# Reading a nanobody interface with a BolA family protein

The target was a BolA family transcriptional regulator from Candidatus Woesearchaeota, possibly one domain of it.

Target sequence: MMELFEKIKTKIESTLCDSFVEVRNERSQHVGHSAGGAHVGIKVIYEGFKDKTIVEQHQMIYRILKDEMKTEIHSLQIETKVN

Starting nanobody: EVQLVESGGGLVQAGGSLRLSCAASGRTFRDYMFGWFRQAPGKERTFVARIIFDDDITYYADSVKGRFTISRDNAKNTVYLQMNSLKPEDTAIYYCAAVRITGSFDDIEYWGQGTQVTVSS

The predicted pose of the binder on its target:
Amino acid sequence: MMELFEKIKTKIESTLCDSFVEVRNERSQHVGHSAGGAHVGIKVIYEGFKDKTIVEQHQMIYRILKDEMKTEIHSLQIETKVN
Amino acid sequence: EVQLVESGGGLVQAGGSLRLSCAASGRTFRDYMFGWFRQAPGKERTFVARIIFDDDITYYADSVKGRFTISRDNAKNTVYLQMNSLKPEDTAIYYCAAVRITGSFDDIEYWGQGTQVTVSS
């Protein structure tokens, strides 16, 4: 549902000032389970990542989306970049 | 590398409980996300539950929600699945799964060998 994607984009952009966020559906034919919930990919471009490890960058995203990860997002594919 | 060894499976009557353990060997246990999958004979392996970080961020398949609880103990490098109110349809081989926090549960990196759970009526 596009409502979830807009929520994800808004939550990240409002928390990480001046970030750029793209959200995509990752409901791939490569995934052989039918557990429900969304399979989401995101790309987050944020200058505040520049002094953080890749693990820290991904942890920041999971914490921002904590509620969605418990109820709406089954799996999340994260790509982070510094601009 | 990560090696995963499940234990705690067995035969139990419907309505009963079991606790599965998954011992993970590796220096970087804290950099991984963990989950449980299960496979009934002749069926595809299906998602059961996964946990990101300690007990903060969990997600469950609808079929087990409210009955199963996933948890992790970083000090013991162990992931648990507490299974309550077991039903015959929960009968399966249960597999522990791991993926780096920079990966995704759509593409599991490591699997355990599995532990059998059999729920009799």

The starting design laid its binding loops, CDR1 to CDR3, across a helical face of the target and the neighbouring strands and loops. CDR2 sat along the target's Gln59 to His74, while CDR3 reached from Ile54 and Val55 over to His39 and Ser75. Numbering runs sequentially along each chain, not by an antibody scheme.

All structures here were computer models, and all outcomes were predicted from them rather than measured.

## Mutant 1

The binder with tyrosine in place of Arg50 and glutamine in place of Thr102 was predicted to fall far short of the starting design, the current lead. Arg50 in CDR2 had hydrogen-bonded to the backbone of target Met69, Ile73 and His74. Tyrosine instead met target Val55, His58 and Tyr62 in a different pose, and Gln102 lost threonine's packing on target Ile54 and His58. Either replacement could have been responsible.

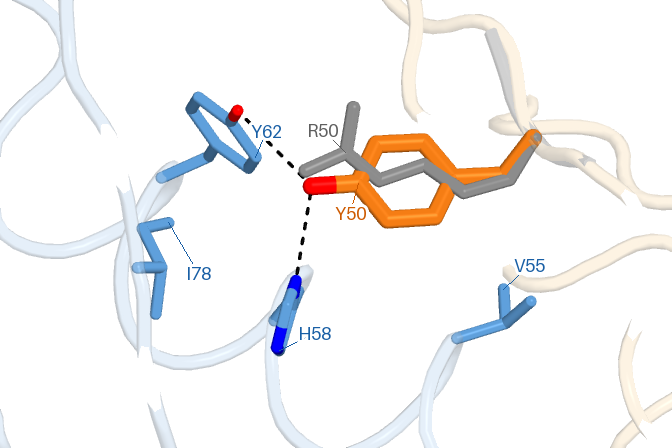
Tyrosine in place of Arg50 near target Val55, His58 and Tyr62, with the old binder overlaid on the new pose (old side chain gray, new orange, target blue). Here and below, any dashes link polar atoms that lie close in one sampled model; the text follows the consensus of the predictions, so the two can differ.

## Mutant 2

With glycine in place of Phe53 and arginine in place of Asp106, predicted binding stayed about flat. Glycine gave up packing on target Gln59 and Tyr62, and arginine dropped the hydrogen bonds to target His39 and Ser75. A new bond from binder Asp54 to the target's Gln59 may have compensated. The lead was unchanged.

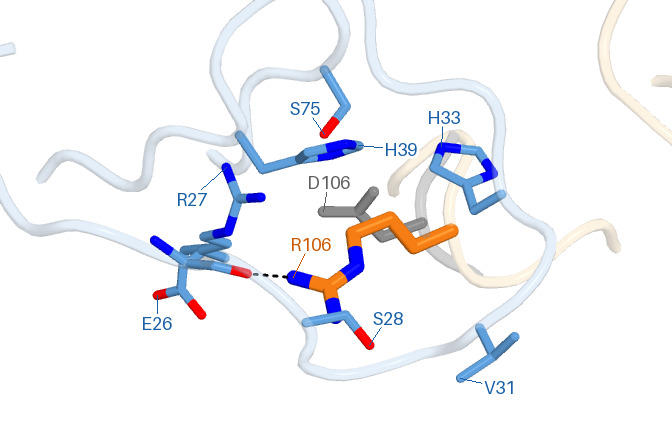
Arginine in place of Asp106, near target Glu26, His39 and Ser75.

## Mutant 3

Phenylalanine in place of Ile57, with proline in place of Phe105, seemed to diminish predicted affinity. The new ring packed on target Arg63 instead of Met69, and proline met target Leu76. The pose shifted and binder Arg50 lost its bonds to the target's Met69 and Ile73, a plausible cost.

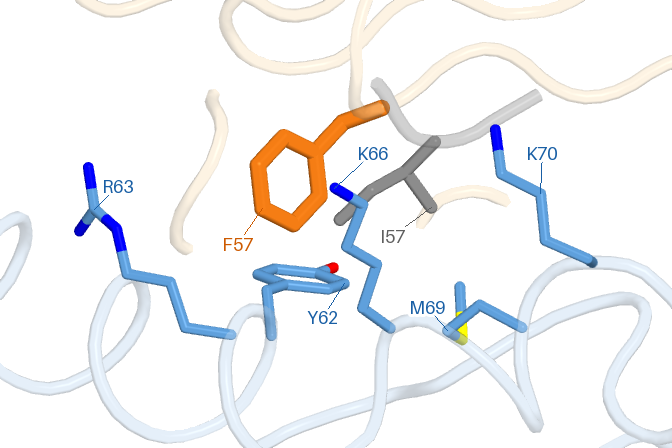
Phenylalanine in place of Ile57, near target Tyr62, Arg63 and Lys66.

## Mutant 4

Predicted binding for serine in place of Tyr59 and asparagine in place of Ile101 was far below the current lead's. Serine bonded to the backbone of target Met69 but lost tyrosine's reach to target Gly37 and His74. Asparagine kept target Val55 while losing Gln59 and Tyr62. Both replacements shrank the contact surface.

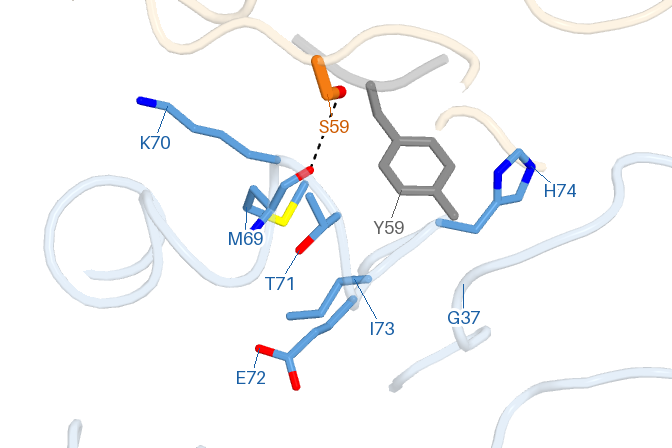
Serine in place of Tyr59, near target Gly37, Met69 and Lys70.

## Mutant 5

Given asparagine in place of Asp31 and lysine in place of Gly103, the complex was expected to form more readily, and this became the current lead. Before and after, binder position 31 only grazed target Val55, and position 103 target Tyr62 and Leu76. The pair made the binder more positive, but the contacts did not explain the gain.

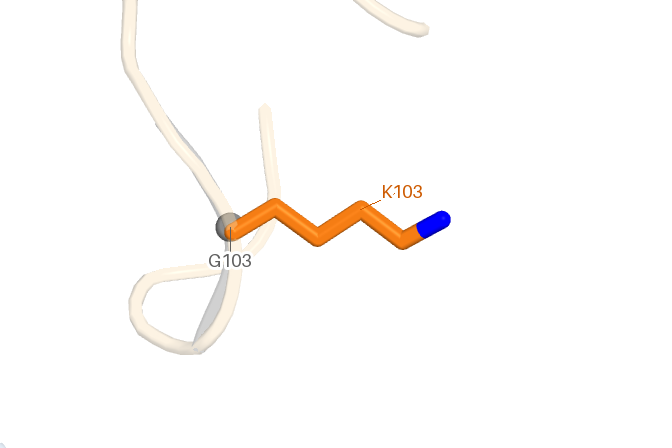
Lysine in place of Gly103, with no target residue near enough to draw.

## Mutant 6

With glutamate in place of Asp106, the modelled interface became weaker than the current lead's. Glutamate kept the hydrogen bonds to target His39 and Ser75 and added packing on both, so the contacts offered no explanation. Its longer, more flexible chain may have cost more to hold still.

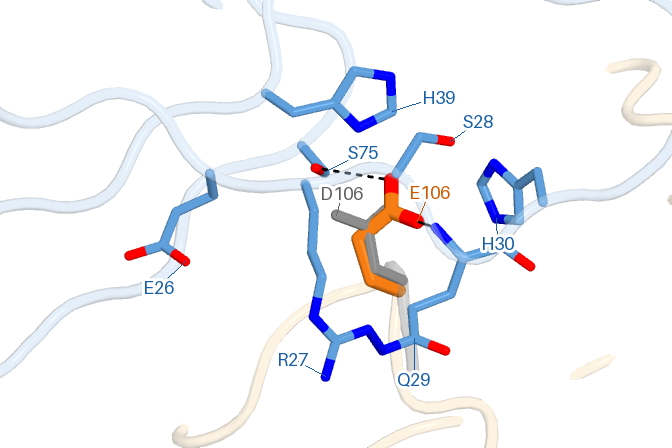
Glutamate in place of Asp106, near target His39 and Ser75.

## Mutant 7

The binder with isoleucine in place of Tyr59 was predicted to underperform the current lead badly. Isoleucine still packed on target Lys70 and Thr71, but lost His74 and the backbone bonds to Gly36 and Gly37. This lone replacement suggested that the position needed length and a polar tip.

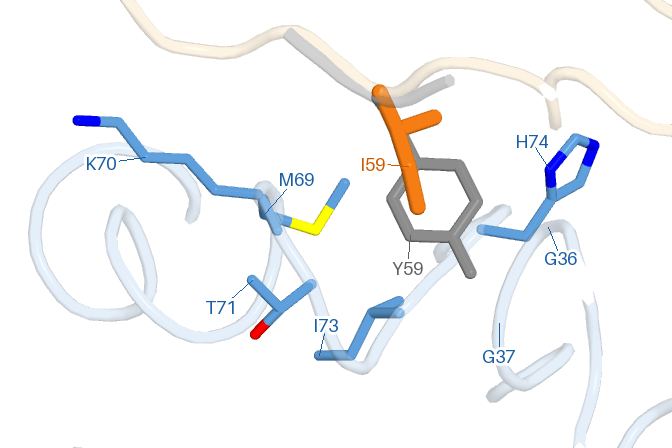
Isoleucine in place of Tyr59, near target Gly36, Gly37, Lys70 and Thr71.

## Mutant 8

With leucine in place of Met33, tryptophan in place of Ile57 and histidine in place of Asp106, predicted binding dropped steeply. Tryptophan extended isoleucine's packing to target Tyr62 and Arg63, but neither leucine nor histidine held a steady contact. Binder Ile101 also left the target's Val55. No single cause could be separated out.

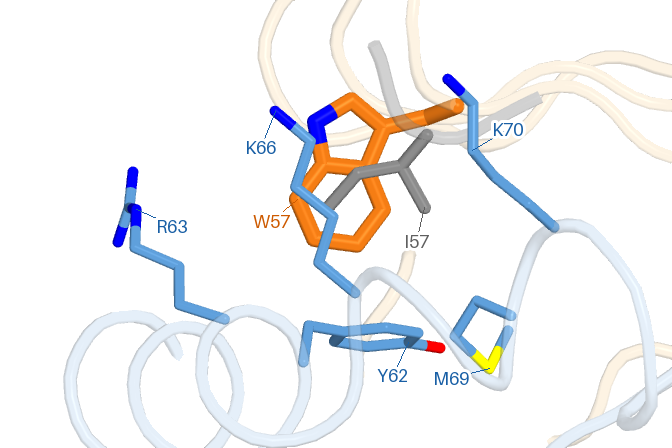
Tryptophan in place of Ile57, near target Tyr62, Arg63, Lys66 and Met69.

## Mutant 9

Methionine in place of Arg50 seemed to cut predicted affinity sharply, and no reliable pose emerged. Methionine is long and flexible but lacks arginine's hydrogen-bond donors. The bonds to the backbone of target Met69, Ile73 and His74 therefore probably anchored the binder.

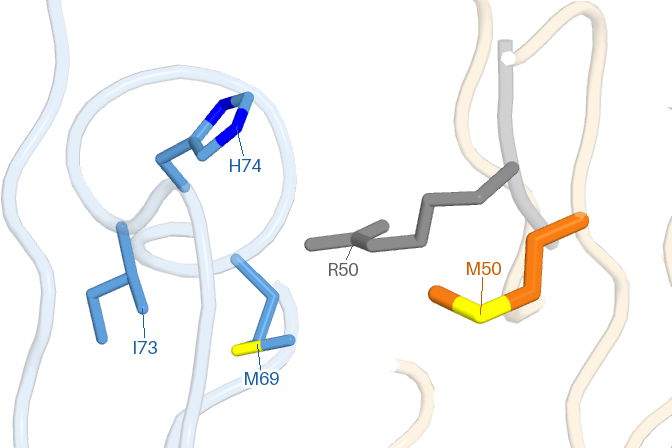
Methionine in place of Arg50, with target Met69, Ile73 and His74.

## Mutant 10

Computed binding for phenylalanine in place of Arg50, lysine in place of Thr58 and arginine in place of Asp106 was far below the current lead's. The pose was too uncertain to read. Thr58 had only brushed the target and Arg106 had been tolerated in mutant 2, making the loss of Arg50 the likeliest cause.

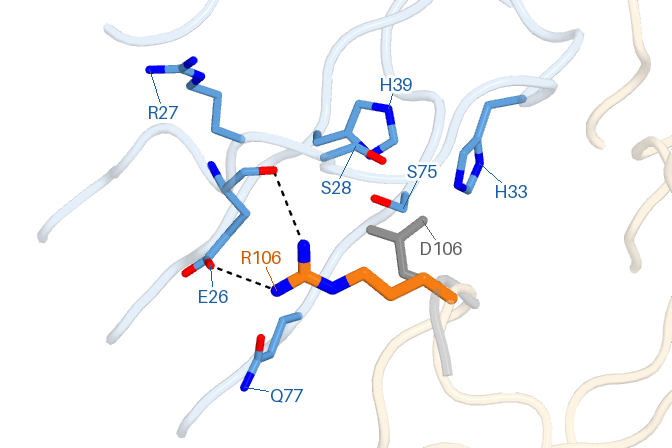
Arginine in place of Asp106, with target His39, Ser75 and Gln77.

## Mutant 11

Given phenylalanine in place of Arg100, the complex was predicted to form more readily, making this the current lead. The CDR3 arginine had held no steady contact, whereas phenylalanine packed on target Val55. Binder Met33 also regained packing on the target's Tyr62. Covering a nonpolar valine with an aromatic ring probably supplied the benefit.

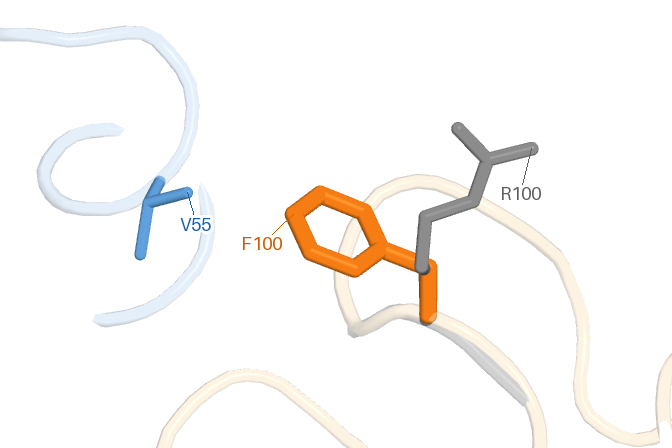
Phenylalanine in place of Arg100, beside target Val55.

## Mutant 12

With arginine in place of Ile52 and asparagine in place of Ser104, the predicted interface became much weaker, with no dependable pose. Isoleucine had packed on target Tyr62 and Met69, and serine on target Gln77. A bulky charge may have suited that largely nonpolar patch poorly, though neither replacement was tested alone.

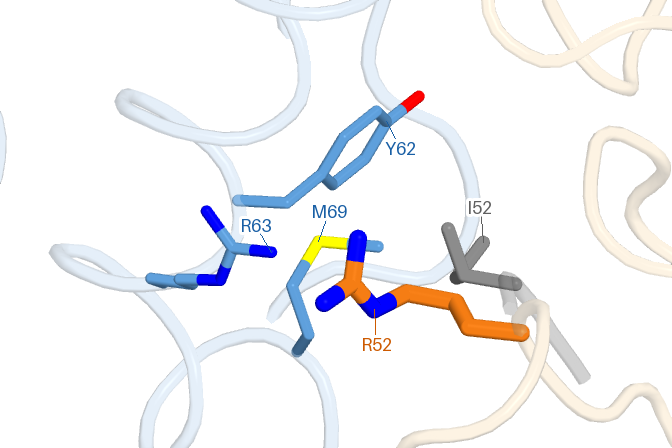
Arginine in place of Ile52, with target Tyr62, Arg63 and Met69.

## Mutant 13

The binder with asparagine in place of Asp55 and serine in place of Thr102 roughly matched the current lead in predicted binding and was not kept. Binder position 55 had no steady contact either way. Serine, lacking threonine's methyl group, kept target Ile54 and His58 but lost Val55. A new bond from binder Ser104 to target Ser75 perhaps offset this.

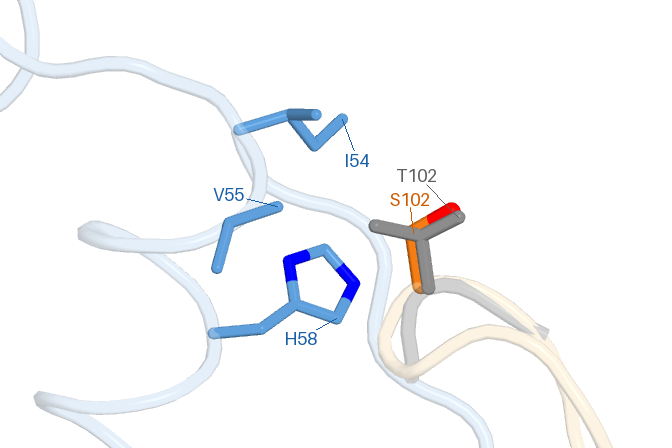
Serine in place of Thr102, near target Ile54, Val55 and His58.

## Mutant 14

With isoleucine in place of Phe53, arginine in place of Tyr59 and tyrosine in place of Lys103, predicted binding rose, and all three passed into the current lead. Arginine bonded to the backbone of target Gly36 and Thr71 and kept packing on Lys70, Ile73 and His74, supplying the polar reach that serine and isoleucine had lacked there.

Ile53 lost phenylalanine's contacts and Tyr103 remained marginal. Meanwhile, binder Asp54, Asp55 and Phe105 gained packing on target Gln59, Arg63 and His74, respectively. The credit belonged to the combination.

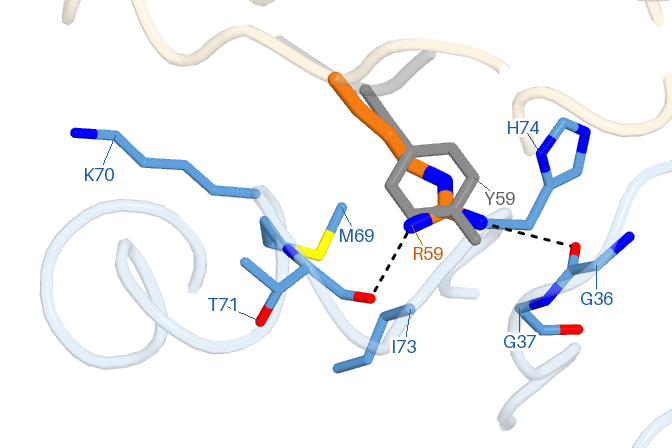
Arginine in place of Tyr59, near target Gly36, Thr71 and His74.

## Mutant 15

Glutamine in place of Asp54 seemed to leave predicted affinity intact, and the lead stood. Both side chains packed on target Gln59, so the charge appeared dispensable. An added backbone bond from binder Arg30 to that target residue brought no clear benefit.

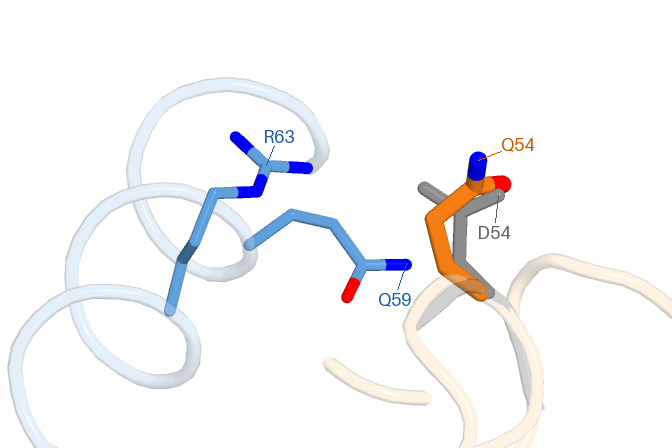
Glutamine in place of Asp54, near target Gln59 and Arg63.

## Mutant 16

Predicted binding for asparagine in place of Asp55, leucine in place of Ile101 and tyrosine in place of Asp106 was far below the current lead's. Asp55 now had a salt bridge to target Arg63, which neutral asparagine could not keep. Leucine lost target Val55, and tyrosine traded bonds to target His39 and Ser75 for one to His74. Each change may have contributed.

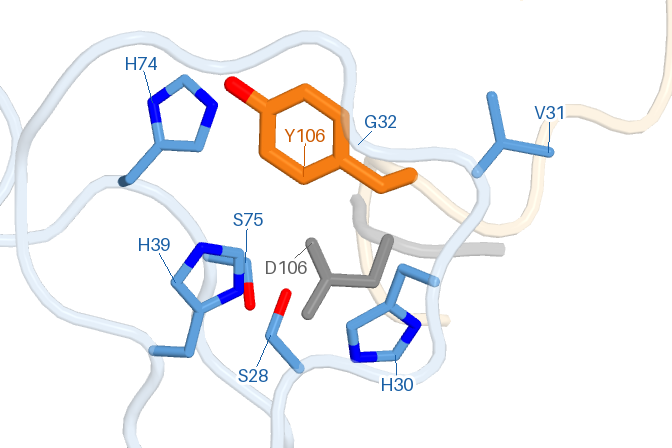
Tyrosine in place of Asp106, near target His30, His74 and Ser75.

## Mutant 17

Given tyrosine in place of Ile101, the complex was expected to form much less readily than the current lead's. Isoleucine had packed on target Val55, Gln59 and Tyr62, while tyrosine only skimmed Val55 and His58. The ring probably fitted this helical surface poorly.

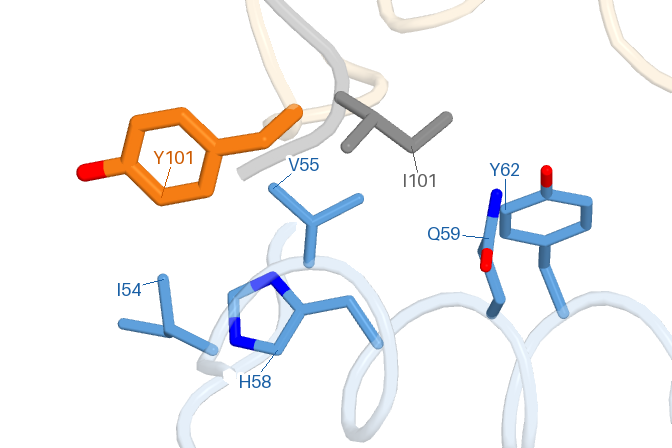
Tyrosine in place of Ile101, near target Val55, His58, Gln59 and Tyr62.

## What this target wants

Mutant 14 was the best overall, with a confidently modelled interface and far better predicted binding than the start. It carried the new residues Asn31, Ile53, Arg59, Phe100 and Tyr103.

Final sequence: EVQLVESGGGLVQAGGSLRLSCAASGRTFRNYMFGWFRQAPGKERTFVARIIIDDDITRYADSVKGRFTISRDNAKNTVYLQMNSLKPEDTAIYYCAAVFITYSFDDIEYWGQGTQVTVSS

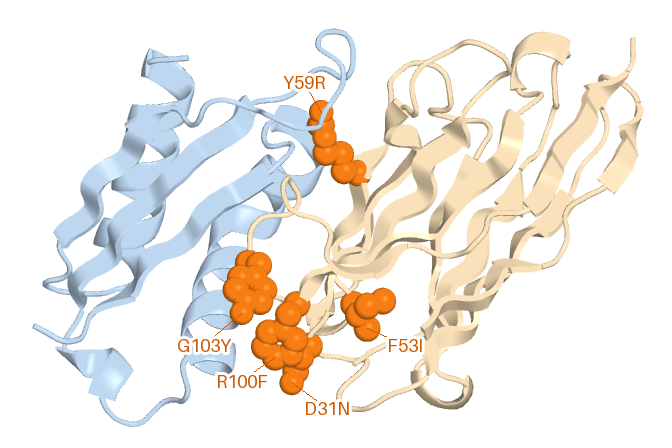
The final complex, with the target pale blue, the binder pale orange and side chains that differ from the start as orange spheres.

The predictions favored long hydrogen-bond donors facing the target's exposed backbone: binder Arg50 for Met69, Ile73 and His74, and arginine or tyrosine at binder position 59 for the Gly36 loop. Against the target's helical face they favored nonpolar packing, with binder Phe100 on Val55, Ile101 across Val55, Gln59 and Tyr62, and Ile52 and Ile57 around Tyr62. A small side chain suited binder position 102.

At the edges, aspartate was preferred to glutamate at binder position 106, facing target His39 and Ser75, and binder Asp55 paired with target Arg63. Binder positions 53 and 54 were forgiving. The predictions argued against removing Arg50, shortening residue 59 or replacing Ile101, and, less firmly, against bulkier residues at binder positions 52 and 57.